# Fitting a minibinder to a Paenibacillus transcriptional repressor

The target is a transcriptional repressor from Paenibacillus, or possibly one domain of it.

Target sequence: MMLTEQVDRIKERLKSKGYKLTPQRETTIRVLLEHEKDHLSAEEVFLLVKERFPEIGMATVYRVLDLLNELQIVQKVNFGDGAARFDLRAANSPHLHHHLICTQCGNVEEIMEDWLVSLEKRVEREFGFTVTDHRLDFQGVCSSCQMKEREKNKGGKNCQAVS

Starting design, a 79-residue minibinder: SNRMVREIKKLIEDLAKEMEKENKGVAKELQIIKEYVSNKEYKKARLALEKIAPRYSQKQEKVVDDIWIKIKFEFALLN

A model of the two together, with the target as the first chain:
Amino acid sequence: MMLTEQVDRIKERLKSKGYKLTPQRETTIRVLLEHEKDHLSAEEVFLLVKERFPEIGMATVYRVLDLLNELQIVQKVNFGDGAARFDLRAANSPHLHHHLICTQCGNVEEIMEDWLVSLEKRVEREFGFTVTDHRLDFQGVCSSCQMKEREKNKGGKNCQAVS
Amino acid sequence: SNRMVREIKKLIEDLAKEMEKENKGVAKELQIIKEYVSNKEYKKARLALEKIAPRYSQKQEKVVDDIWIKIKFEFALLN
Repeated sequence: MMLTEQVDRIKERLKSKGYKLTPQRETTIRVLLEHEKDHLSAEEVFLLVKERFPEIGMATVYRVLDLLNELQIVQKVNFGDGAARFDLRAANSPHLHHHLICTQCGNVEEIMEDWLVSLEKRVEREFGFTVTDHRLDFQGVCSSCQMKEREKNKGGKNCQAVS
Repeated sequence: SNRMVREIKKLIEDLAKEMEKENKGVAKELQIIKEYVSNKEYKKARLALEKIAPRYSQKQEKVVDDIWIKIKFEFALLN
């Protein structure tokens, strides 16, 4: 029910940029909508799409994801190991998600809040610039990986007090 | 590479000749896409390829996928 409305919105975004909603594009979009919080890789998208569209090739799914990314309907999030993930971008949301990307284990956490709202308003005010998009992700070490380093340092040496 | 670019252009040309019988408009657009590849305008080539997607049949899709993959590899090598 709500899924059909979301697909229609994306169909209009495609149409406004000169592209039609083909069966391959629609199936891929539906998979992304149903797995919105799962940060699917291209391979994961392909496997889920193939369940509904058995004749689809992997390259076709990559083409669709690439198109959606070029049209800013989908956001490509690159992790340190080269395993890109794909999230739908909210077309009319005043808030964007940020990501915390652990460079040691590859875990991704979402910040469910747009922390740049005030900064964007300042940019618009001070430079007379209309901000249409931003992206802010953080790379670092998650708490689990930090705890693993502490476990190793309990038996180690040459490490004074810092973990 | 120069070899890959020549391969891409040949695949596009062969597809354009096949499409002359089915859809002259698509064949003309494929010639434009071939020029984008020659000029290393790979983003334009990929986007133009997607604009013609509704106008070719599933039997050409494997060839289009092959062209797209090769263009994507050439773009990755430049970046």

The site on the target spans helices and loops. It combines basic residues (K20, R25, R63), acidic ones (E55, D66, E70) and uncharged ones (including Y19, A59, T60 and L67).

Each step makes one or more substitutions in the template, the best design so far. Structures and outcomes alike are computed, not measured, with each effect coming from a comparison of predicted interfaces.

## 1. D65->W and K72->R

Binder residues D65 and K72 lie in helix 4. Their contacts are unknown because the starting design cannot be placed reliably on the target. The variant is a poorer predicted binder and is dropped. Its placement is also uncertain, so contacts offer no explanation.

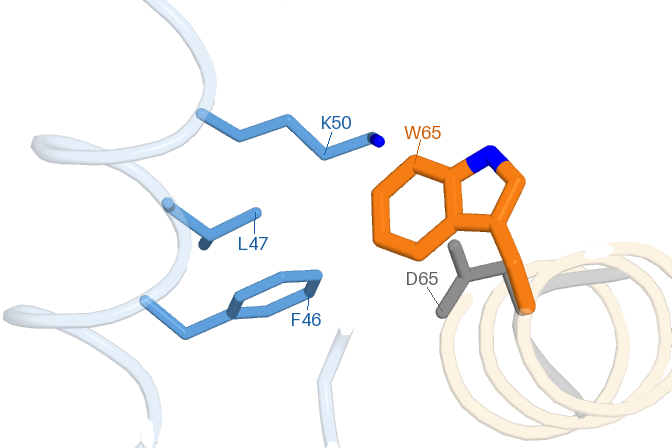
D65->W near target F46, L47 and K50, with the old binder laid onto the new pose, the old side chain gray, the new one orange and target residues blue. Throughout, dashed lines are the polar contacts of just the one model drawn; the description keeps to bonds found in a majority of the models.

## 2. R46->K

Binder R46, in helix 3, has no dependable contacts to compare. The prediction is about level, and the template stays. K46 forms a salt bridge with target D66, but exchanging one positive side chain for another brings no clear gain.

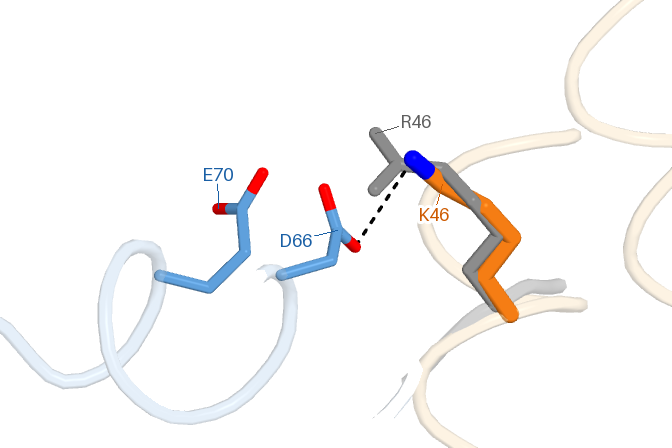
R46->K beside target D66 and E70.

## 3. F73->K

Binder F73 is an aromatic residue in helix 4, also without known contacts. The variant comes out far ahead in the prediction and becomes the template. The binder now has a defined placement, although K73 makes no lasting target contact. The effect is probably indirect: replacing a hydrophobic ring with a charge may discourage competing arrangements.

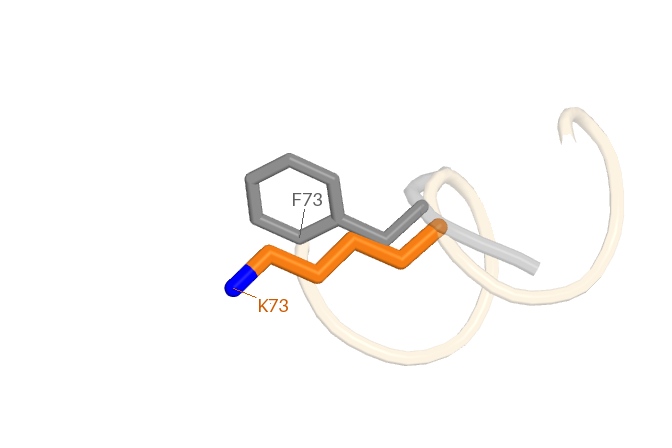
F73->K, with no target residue near enough to show.

## 4. G25->E

Binder G25, in helix 2, has no consistent contact with the target. The variant is about as likely to bind, by the model, and is not kept. E25 finds no partner either, which may explain the indifference.

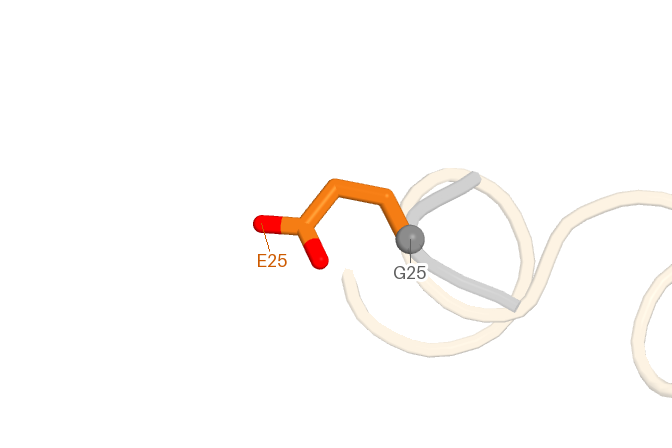
G25->E, with no target residue in drawing range.

## 5. E50->T

Binder E50, in helix 3, rests against target Y19, R63 and L67, forms salt bridges with R25 and R63, and has a backbone hydrogen bond to R25. The variant is far inferior by the score. No reliable placement remains, probably because short, neutral threonine cannot replace a carboxylate reaching between the arginines.

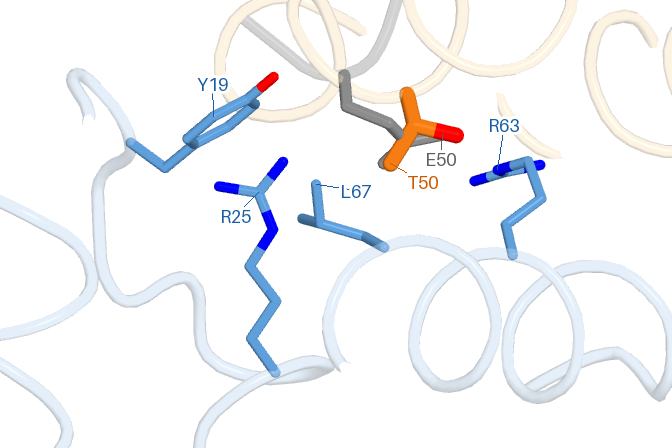
E50->T among target Y19, R25, R63 and L67.

## 6. I69->E

Binder I69, in helix 4, sits against target A59. The substitution gives a much poorer predicted binder, whose position on the target is uncertain. Glutamate probably pays to shed water beside a nonpolar methyl group that offers nothing in return.

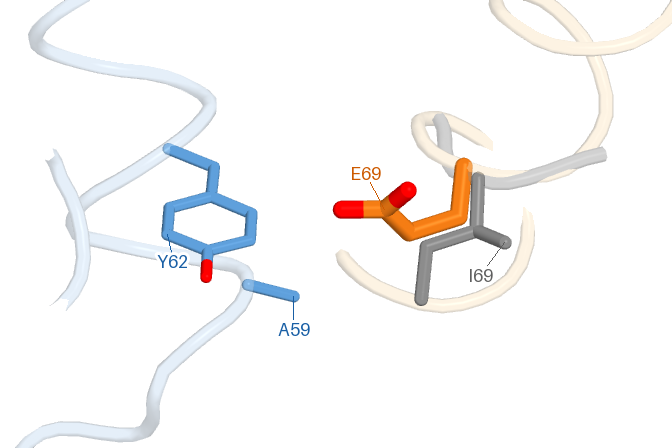
I69->E overlaid on the earlier pose, near target A59 and Y62.

## 7. Q58->N

Binder Q58, in helix 4, only grazes target E55. The variant comes out behind in the prediction. N58 keeps the amide on a shorter side chain and brushes target Q24 and E55. Such faint contacts do not explain the loss.

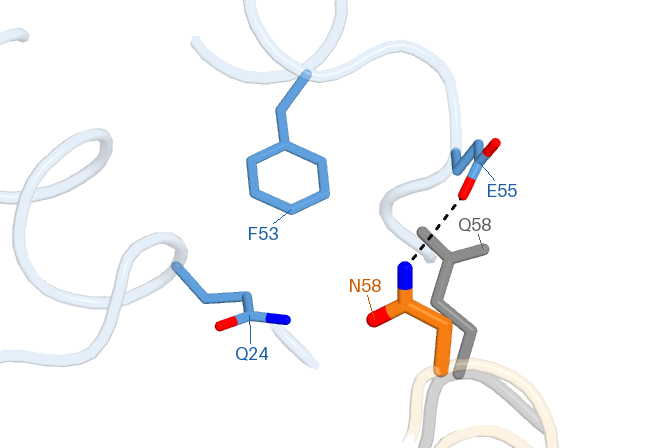
Q58->N near target Q24, F53 and E55.

## 8. D65->Y and W68->D

In binder helix 4, D65 contacts target A59 and T60, hydrogen-bonds to T60 and forms a salt bridge with R63. Binder W68 lies against target Y62, R63 and D66. The variant is far less likely to bind, by the model, and has no settled placement. Losing either the charge pair or the broad aromatic surface could be responsible.

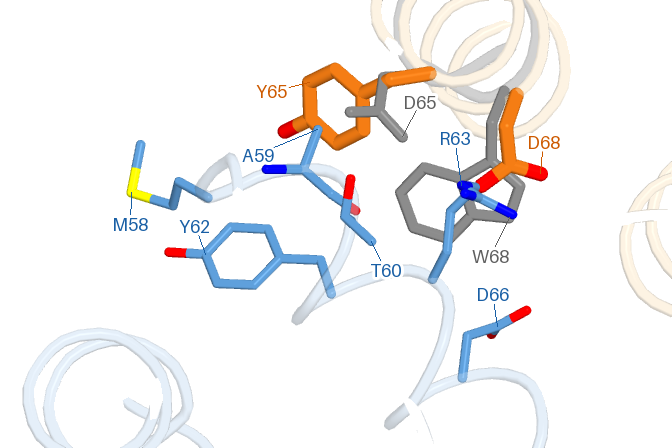
D65->Y and W68->D overlaid on the earlier pose, with target A59, T60, Y62, R63 and D66.

## 9. K43->I and K51->W

In binder helix 3, K43 forms a salt bridge with target E70, and K51 leans on target Y19. The variant falls far behind in the prediction and cannot be placed reliably. Isoleucine cannot pair with the acid, and tryptophan may crowd the tyrosine's loop, but this step cannot separate the two effects.

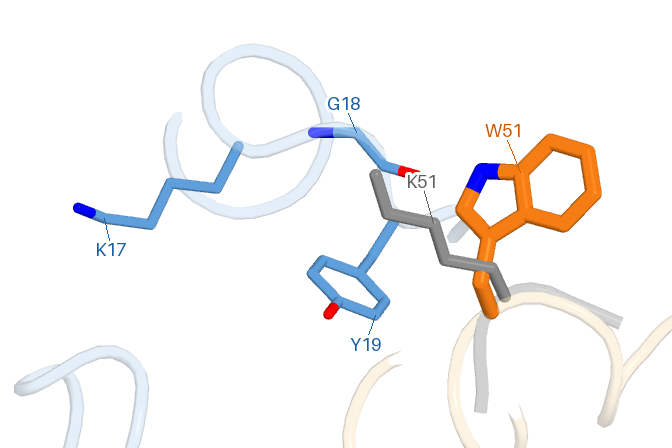
K51->W overlaid on the earlier pose, beside target K17, G18 and Y19.

## 10. K51->R

Binder K51, against target Y19, now changes alone and keeps its charge. The variant is inferior by the score. R51 still meets Y19, but binder E50 loses its packing against target R63. The larger side chain may shift the neighbouring fit.

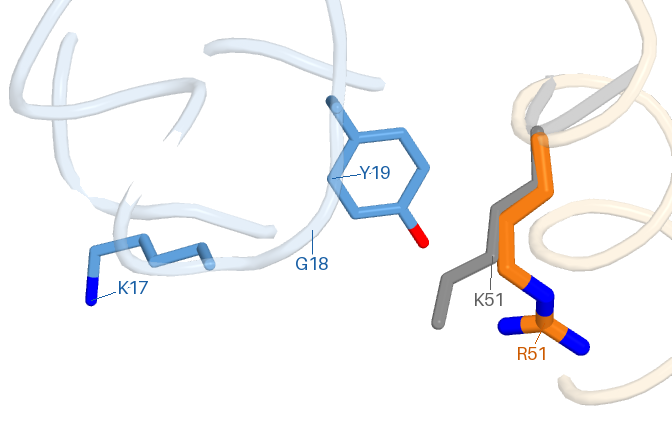
K51->R beside target K17, G18 and Y19.

## 11. R46->Y

In the current template, binder R46 forms salt bridges with target D66 and E70. The variant is a better predicted binder, so Y46 joins K73 in the template. The tyrosine lies against E70 and hydrogen-bonds to it, while binder W68 loses its packing with target Y62. A ring offering both surface contact and a hydrogen bond may suit this spot better than a flexible charge.

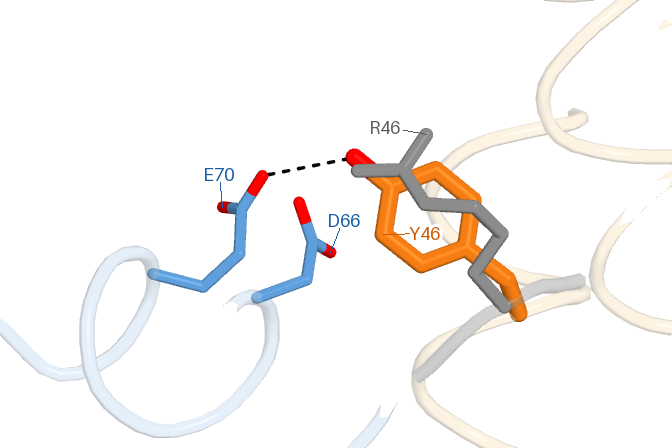
R46->Y beside target D66 and E70.

## 12. E61->K

Binder E61, in helix 4, hydrogen-bonds to target Q24, contacts T60 and forms a salt bridge with R63. The variant is much less likely to bind, by the model. Its placement becomes uncertain, probably because the reversed charge repels R63.

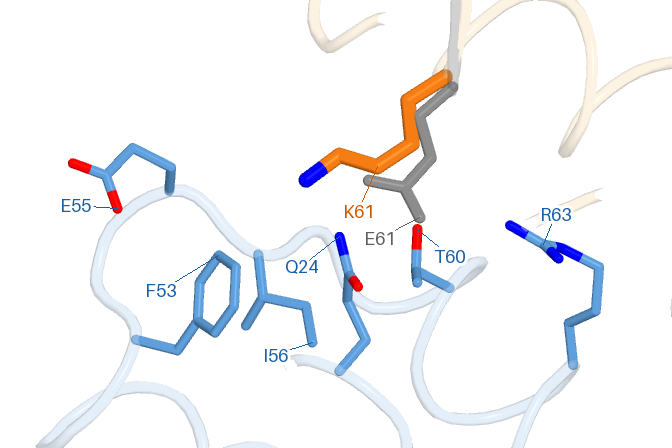
E61->K overlaid on the earlier pose, near target Q24, E55, T60 and R63.

## 13. K24->P and E29->K

Binder K24 and E29, both in helix 2, make no persistent target contact. The variant is far superior by the score, and both substitutions enter the template. Neither new residue engages the target. Binder P54 loses its packing with target K20 and T22, and binder E61 its hydrogen bond to target Q24. These changes do not explain the gain. Altered backbone shape or overall charge might, but neither substitution can be credited alone.

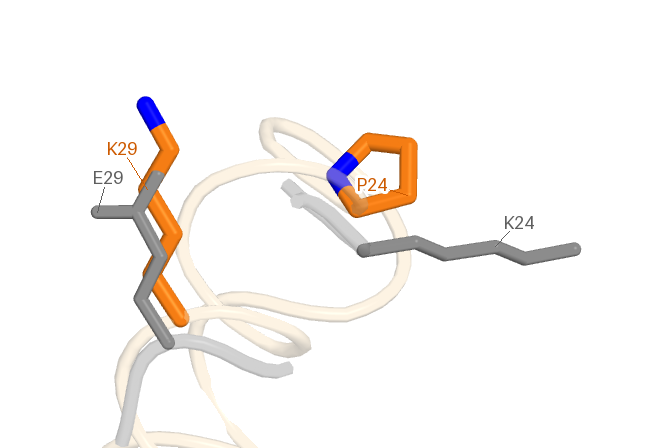
K24->P and E29->K, with no target residue close enough to draw.

## 14. L47->V

Binder L47, in helix 3, rests against target E70. The prediction is essentially unchanged, and the template keeps leucine. V47 just brushes target Y19. The salt bridge to target E70 passes from binder K43 to K72, and binder E50 loses its packing with target L67. The gains and losses may roughly cancel.

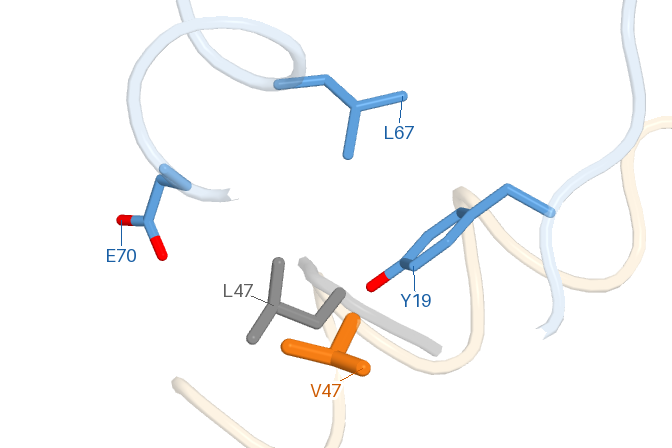
L47->V among target Y19, L67 and E70.

## 15. Q58->S and E61->D

Binder Q58 now sits against target E55, while binder E61 pairs with target R63. Shortening both gives a far poorer predicted binder, which docks differently. S58 grazes R63, and D61 contacts target A59 while keeping the salt bridge. Reach may matter as well as charge, though either substitution could be the cause.

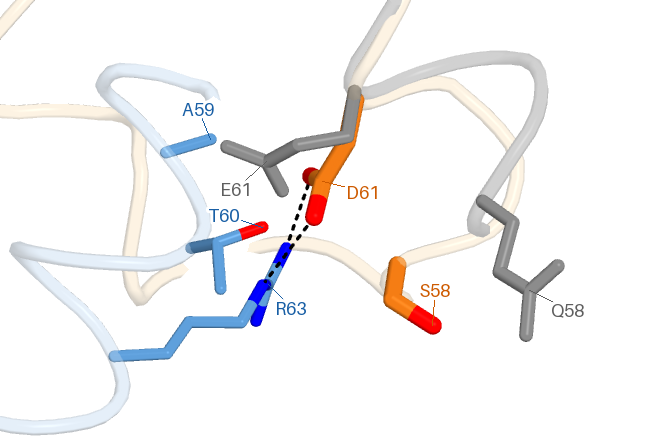
Q58->S and E61->D near target A59, T60 and R63, with the old binder laid onto the new pose.

## 16. W68->E

Binder W68 lies across target R63 and D66. The variant comes out far behind in the prediction. E68 retains only the R63 contact. Binder Q58 also loses its packing with target E55, and binder D65 its hydrogen bond to the backbone of target T60. Glutamate probably covers too little surface and may be repelled by D66.

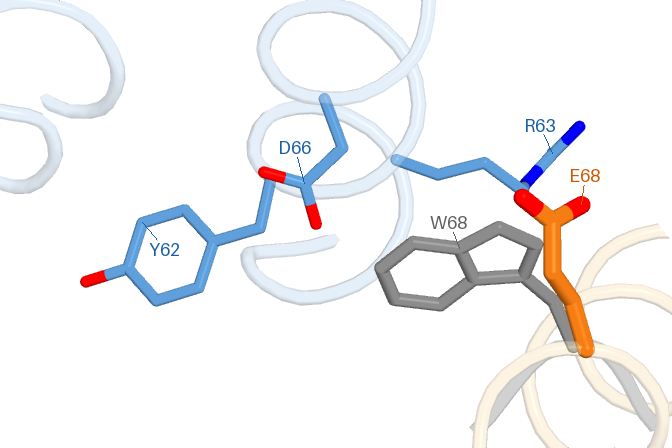
W68->E near target Y62, R63 and D66.

## 17. L47->K and Q58->M

Binder L47 and Q58 contact target E70 and E55, respectively. The variant is far inferior by the score. M58 settles against target F53 and E55, K47 only skims target Y19 and E70, and binder K43 loses its salt bridge to E70. The new lysine may disturb K43, or methionine may lack a useful polar group, but neither effect is isolated.

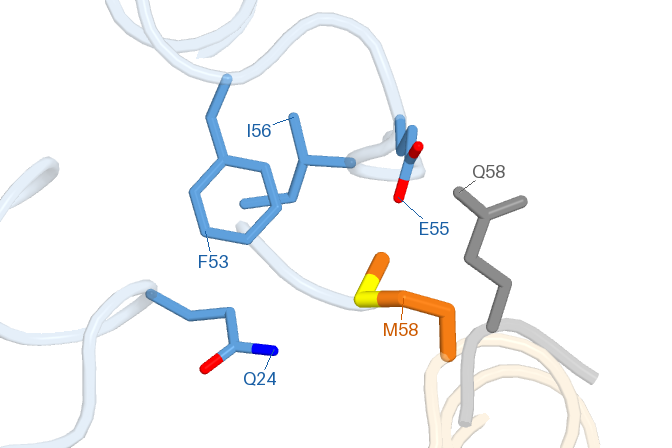
Q58->M near target Q24, F53, E55 and I56.

## 18. Q58->N

The substitution from step 7 recurs in a template where binder Q58 rests against target E55. The variant is less likely to bind, by the model. N58 leaves E55 and only brushes target Q24, while binder P54 regains contact with target K20. Asparagine is inferior in both templates, suggesting that glutamine's extra length helps.

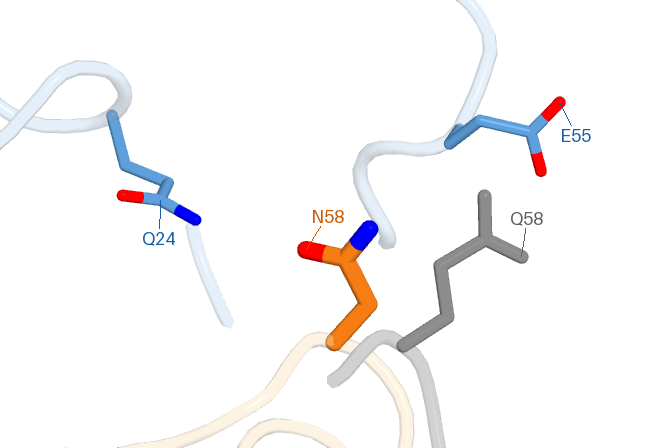
Q58->N beside target Q24 and E55.

## What the predictions favor

The best design is the template from step 13, carrying K24->P, E29->K, R46->Y and F73->K. It is a far better predicted binder than the start, with a confidently modelled interface.

Final sequence: SNRMVREIKKLIEDLAKEMEKENPGVAKKLQIIKEYVSNKEYKKAYLALEKIAPRYSQKQEKVVDDIWIKIKKEFALLN

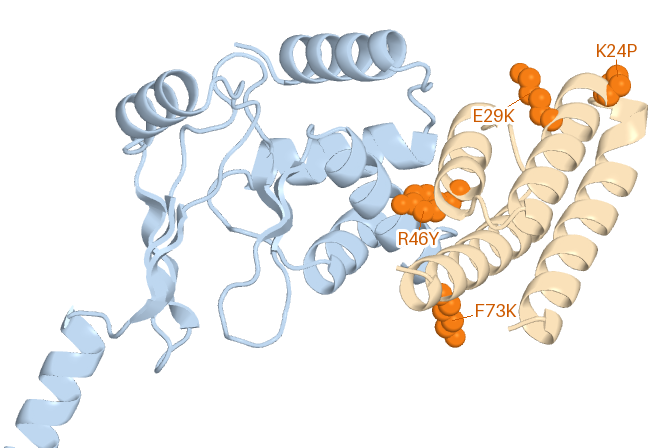
The final complex, with the target pale blue, the binder pale orange and side chains that differ from the start as orange spheres.

The largest gains come from binder positions without lasting target contacts: lysine at 73, and P24 together with K29. Tyrosine is favored over arginine at 46 in step 11, although it is not among the final interface contacts.

Binder helices 3 and 4 carry the interface. The predictions favor acidic side chains at binder positions 50, 61 and 65 around target R63, with E50 also reaching target R25 and D65 bonding to target T60. Beside these, they favor a broad aromatic residue at 68 and a nonpolar one at 69. Binder K43 and K72 pair with target E70 and D66, though neither lysine is tested alone. Lysine at 51 suits target Y19, glutamine at 58 suits target E55, and position 47 accepts leucine or valine.

By the model, a binder should avoid removing or reversing the charges facing target R63, placing acids at 68 or 69, enlarging K51 or shortening Q58.